Minibinder design against a Chryseobacterium surface-adhesin E family protein

The target is a surface-adhesin E family protein from Chryseobacterium, possibly a single domain of it.

Target sequence: MKKPLLILILFPTSFFAQSEWKFVGADSEDARYYIKDTSKKSYSEDITFWVKIDDADKVVKTKKGRITKKGTSTKQFWKANCNEKTIEIISITKYSSTGKVLWSDSFPSLPKPVVPDSIGEAVFYEGCTYISN

Starting minibinder: DEELLEVGLAAARDDEDYDPEEHTAFYRDFLRTYSDEQMAALARRAFGGKPSGSPREQIKRLLRSKAFRRLLPQLWKISTRKPR

All structures here are computed, and so is every verdict on whether a mutation strengthens, weakens or preserves binding.

Candidate 1. Per the model, K66A probably leaves recognition of the target intact. K66, in the binder's fifth helix, only grazes target D105, and alanine does the same. The lysine forms no salt bridge there, so its charge seems dispensable. The starting design remains the parent.

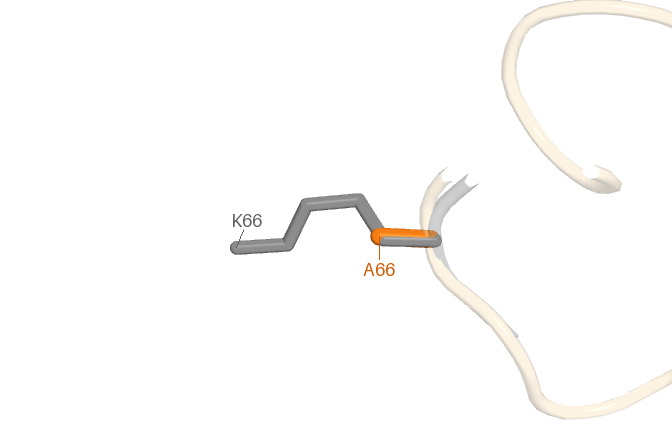
K66A, with no target residue near enough to draw; close-ups show the old side chain in gray, the new one in orange and target residues in blue. Each close-up shows one of several predicted models, with close polar atoms joined by dashes; a bond that most other predictions lack is treated as absent in the text.

Candidate 2. The computed read on P83L: probably no real difference in affinity. In the binder's C-terminal tail, proline rests against target S118 and I119. Leucine keeps I119 and trades S118 for G25, apparently an even exchange of nonpolar contact. The parent is unchanged.

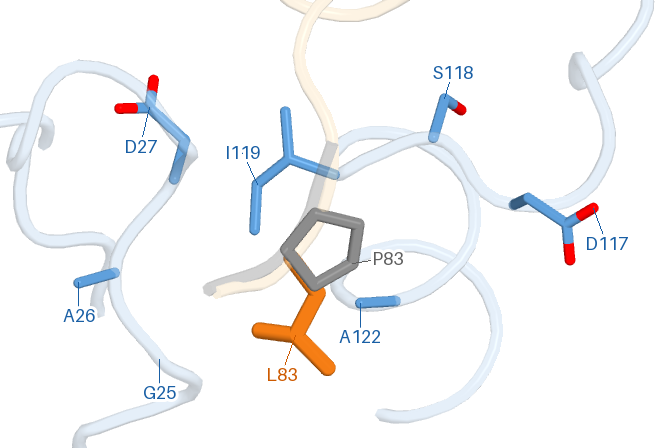
P83L beside target G25, S118 and I119.

Candidate 3. R81M is predicted to leave affinity about where it is. This tail arginine lies along target D27 and E29, forms a salt bridge with D27 and makes a backbone hydrogen bond with I119. Methionine keeps all but the salt bridge, and binder K77 now pairs with D27, which may compensate. The mutation is not kept.

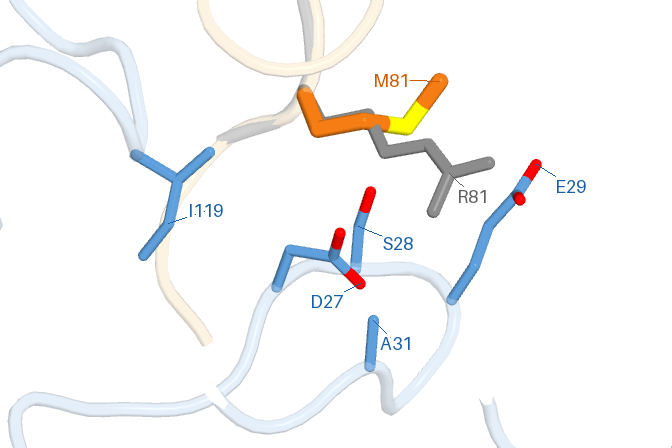
R81M with target D27, E29 and I119.

Candidate 4. Per the model, L71A + I78L + R84P probably impairs recognition of the target. In helix 5, alanine at 71 still touches target F107 but no longer reaches I89, while leucine at 78 stays on target W78 and exchanges I87 for G120. At the tail's end, proline touches target D27 but loses the arginine's salt bridge to D30 and backbone hydrogen bond to A26. Any of these could contribute, and the parent stays.

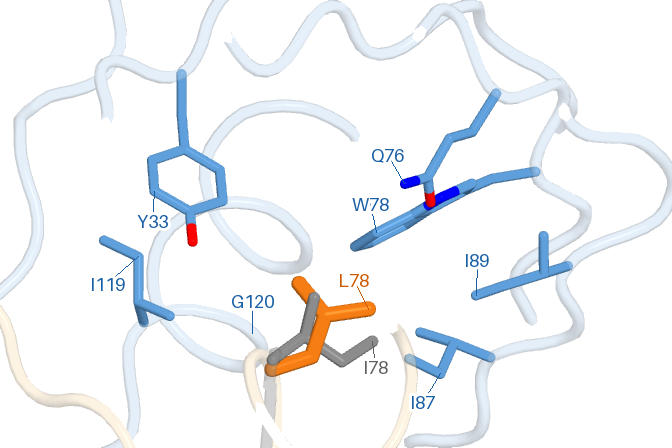
I78L among target W78, I87 and G120.

Candidate 5. The computed read on Y34P + R70K + R81Y: probably a loss in affinity. Proline in the loop at 34 gives up tyrosine's packing on target L110, and binder L42 comes away from target P108. Lysine at 70, in helix 5, keeps the salt bridge to target D105 but packs less against it. Tyrosine at 81 loses the bridge to target D27, as methionine did without predicted harm, although nothing replaces it this time. The cause is not isolated, and none is kept.

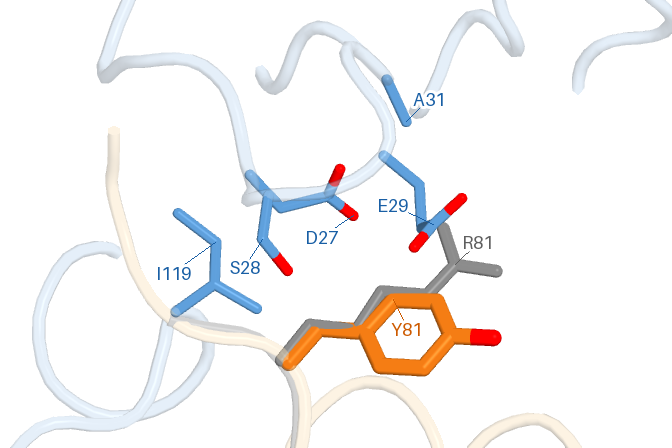
R81Y next to target D27, E29 and I119.

Candidate 6. A46P + R70M + I78M is expected to lower affinity for the target. Proline at 46 still touches target P108 but may distort helix 3, where neighboring R45 loses its hydrogen bond to the target's S109 backbone. Uncharged methionine at 70 keeps target W103 but loses F107 and the D105 salt bridge. Methionine at 78 leaves target I87 for Y33 and G120. The lost polar contacts are a plausible cost, and the parent stands.

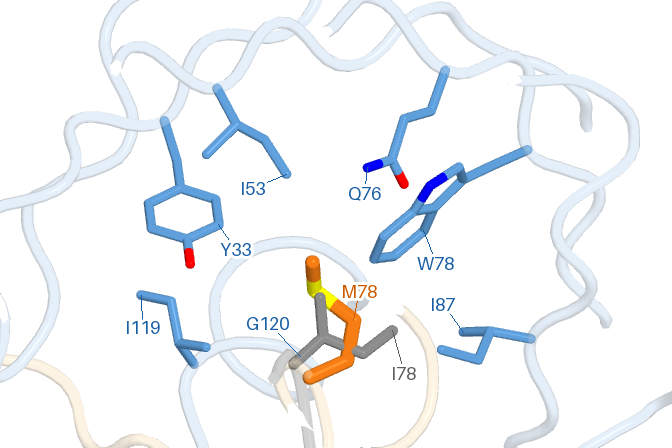
I78M near target Y33, W78, I87 and G120.

Candidate 7. Per the model, R81S probably preserves recognition of the target. Serine gives up target E29 and the D27 salt bridge, yet keeps the backbone hydrogen bond to I119, and binder K77 again pairs with D27. With candidate 3, this suggests that the arginine is replaceable, at least when K77 steps in. The parent is retained.

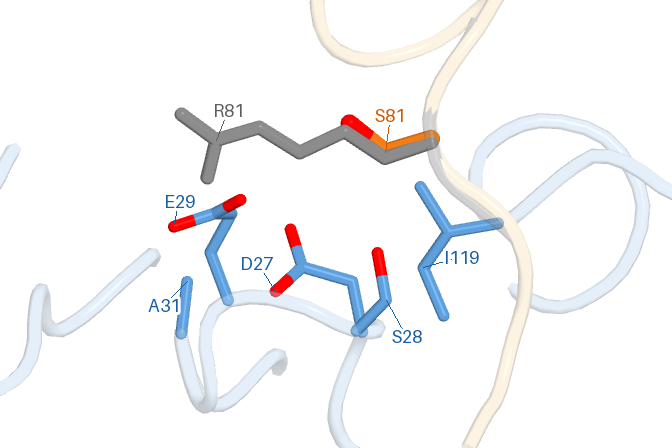
R81S alongside target D27, E29 and I119.

Candidate 8. The computed read on R84L: probably no real change in affinity. Leucine loses the salt bridge to target D30, but packs against A26 and keeps the backbone hydrogen bond to it. Binder K82 adds a backbone hydrogen bond to target S28. The charge pair thus looks optional, and the proline in candidate 4 may have differed by breaking the backbone pairing. The mutation is not carried forward.

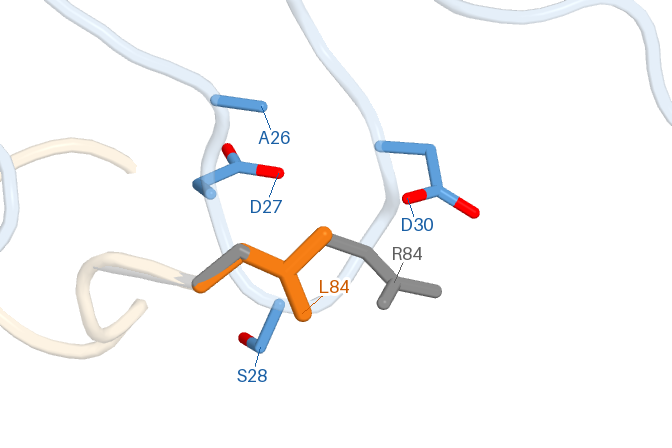
R84L with target A26, S28 and D30.

Candidate 9. Per the model, L71I probably boosts affinity for the target. Leucine touches target I89 and F107, whereas isoleucine also reaches I92, D105 and S106. The binder regroups around target F107, with L42 and L62 moving in as A67 and R70 move off, and R45 replaces L42 on target P108. The two side chains are isomers, so the gain probably comes from shape, with branching near the backbone fitting these strands better. This candidate becomes the parent.

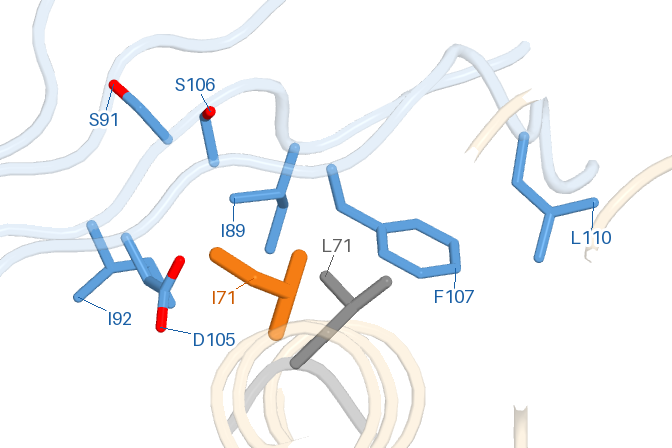
L71I against target I89, I92, D105, S106 and F107.

Candidate 10. Y27F + F47L + I78A is predicted to enhance recognition of the target. Positions 27 and 47, in helices 2 and 3, make no lasting target contact before or after, so any effect is presumably through the binder's own fold. Alanine at 78 gives up packing on target I87 and G120, stays on target W78, keeps the backbone hydrogen bond to G120 and regains one to S118. A small side chain may let the helix sit closer, but the credit cannot be divided. All three mutations pass into the new parent.

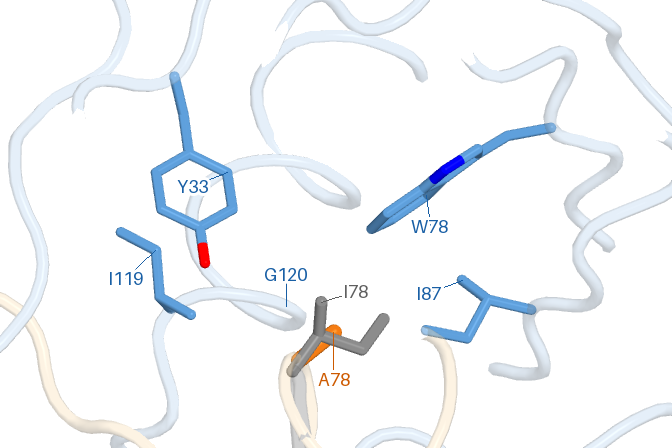
I78A by target W78, I87 and G120.

Candidate 11. The computed read on I71A + A78I + P83A: probably a large loss in affinity. Alanine at 71 retains only target F107, abandoning I89, S91, I92, D105 and S106. Isoleucine at 78 regains target I87, and alanine at 83 lets go of S118. Helix 3 also loses contacts with target P108 and the S109 backbone. Emptying the site at 71 is a likely contributor, though not tested alone. The parent remains candidate 10.

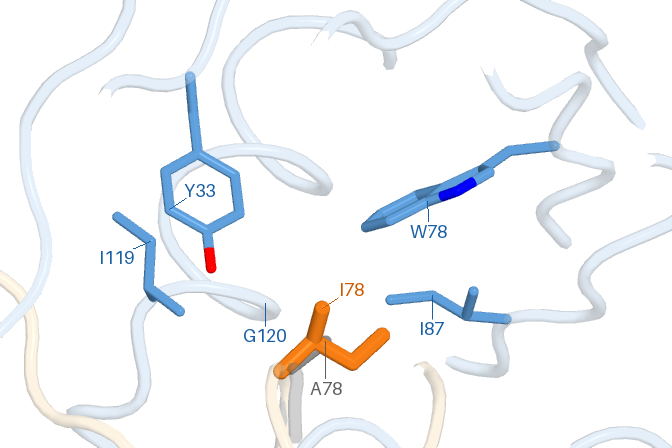
A78I with target W78, I87 and G120.

Candidate 12. Per the model, E16V + A46Y + K77R probably lowers affinity sharply. Valine removes a faint loop contact with target K69. Arginine at 77, where lysine only brushed target I119, packs on I53 and pairs with D55. Tyrosine at 46 hydrogen-bonds to target D105 but loses alanine's fit against F107 and P108, and binder L42 and R45 slip from the same loop. The bulky ring may displace helix 3 at a cost that new polar contacts do not repay. None is kept.

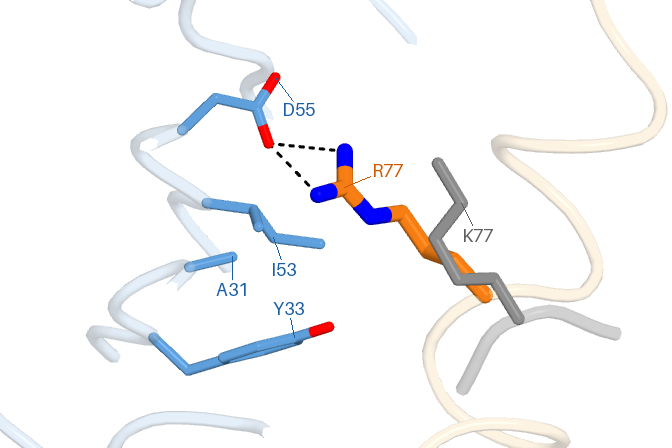
K77R near target I53 and D55.

Candidate 13. S79F is predicted to impair recognition of the target. Serine, late in helix 5, hydrogen-bonds to target K112 and touches V115. Phenylalanine loses that bond while packing on I87, K112, V114 and V115. New salt bridges appear elsewhere, but binder L42 and F68 leave target F107, and R70 packs less against D105. The ring seems to buy local contact by shifting the binder off a better seat. The parent keeps its serine.

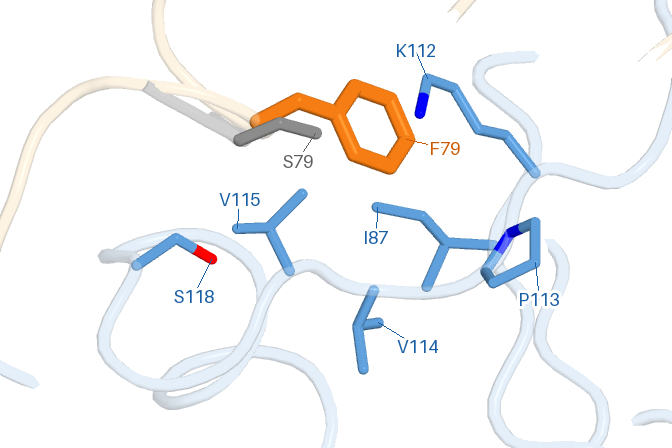
S79F among target I87, K112, V114 and V115.

Candidate 14. The computed read on R70W + W76Q + P83W: probably a steep drop in affinity. Tryptophan at 70 keeps target W103 but cannot form the D105 salt bridge. Glutamine at 76, in the same helix, hardly reaches target K112, which the tryptophan lay against, and binder S79 loses its hydrogen bond to that lysine. Tryptophan at 83 trades target S118 for A122 and a backbone bond to D117. The losses along helix 5 plausibly dominate, and the parent is unchanged.

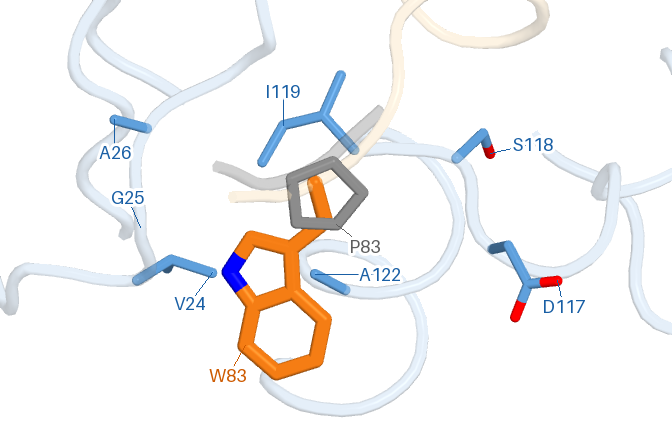
P83W beside target D117, S118, I119 and A122.

Candidate 15. Per the model, I71M + L72H + A78I probably lowers affinity greatly. Methionine touches the same target residues as isoleucine, so contacts alone reveal no fault at 71. Histidine puts a polar ring where leucine packed on target F107 and L110, losing L110 while gaining S109 and a hydrogen bond to the P108 backbone. Isoleucine at 78 adds target I87 and G120, but binder L75 leaves I87, and binder W76 and S79 lose target K112. Polarity at 72 or crowding at 78 could be responsible. The parent stays.

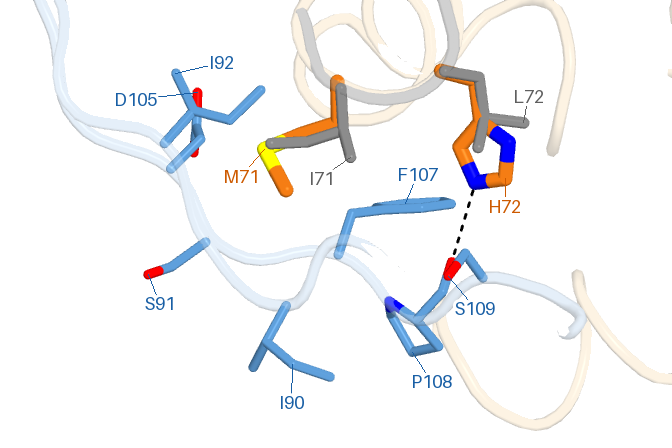
I71M + L72H with target I92, F107, P108 and S109.

Candidate 16. D17Q + Y34I + I71Y is expected to impair recognition severely. Glutamine in the loop at 17 makes firmer contact with target K94, while isoleucine at 34 loses target L110. Tyrosine at 71 hydrogen-bonds to the target backbone at I90 and S91 but leaves D105 and S106. Binder L42 and L72 also lose target L110, and L72 leaves F107. This thinning of the hydrophobic patch may explain the result, though no mutation is isolated. None is carried forward.

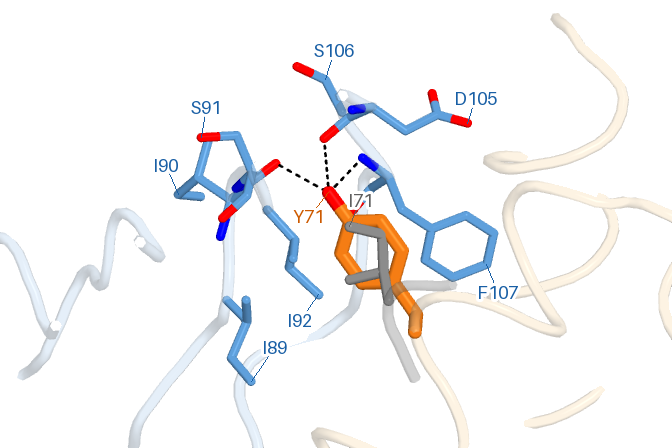
I71Y against target I89, I90, S91, I92 and F107.

The best design is candidate 10, which carries Y27F + F47L + L71I + I78A. It is predicted to bind far better than the start, with a confidently modelled interface.

Final sequence: DEELLEVGLAAARDDEDYDPEEHTAFFRDFLRTYSDEQMAALARRALGGKPSGSPREQIKRLLRSKAFRRILPQLWKASTRKPR

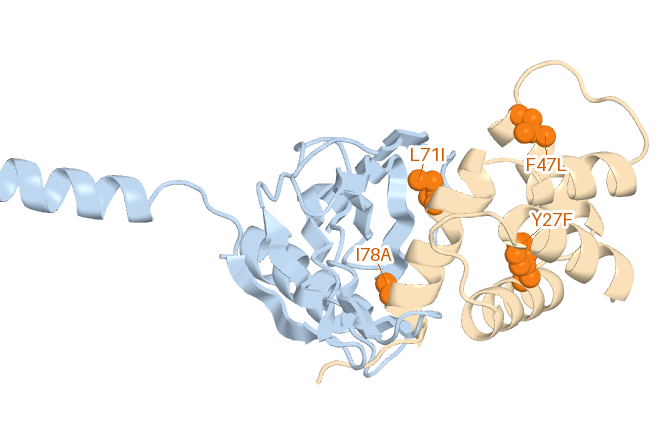
The final complex, with the target in pale blue, the binder in pale orange and side chains that differ from the start as orange spheres.

The predictions favor a binder that lays helix 5 across the target's strands and encloses the loop at F107, P108 and L110 in nonpolar side chains. The clearest preference is isoleucine at binder position 71, spanning target I89, I92 and F107. Binder Y34, L42, A46, L62, F68 and L72 complete the cover on that loop. Toward the helix's end, the predictions favor small residues: serine at 79, hydrogen-bonded to target K112, and probably alanine at 78, against target W78. Binder R70 on target D105, R45 on the S109 backbone and W76 on K112 look worth keeping, although their contacts were only lost alongside other changes.

The tail appears to rely mainly on backbone hydrogen bonds to target A26, S28 and I119, and it tolerates some substitutions at 81, 83 and 84. The predictions disfavor phenylalanine at 79 and, less certainly, bulk at 46 or 78, alanine or tyrosine at 71, a polar residue at 72, an uncharged one at 70, and proline at 34, 46 or 84. Added contacts are not expected to help if they pull the binder away from target F107 and L110.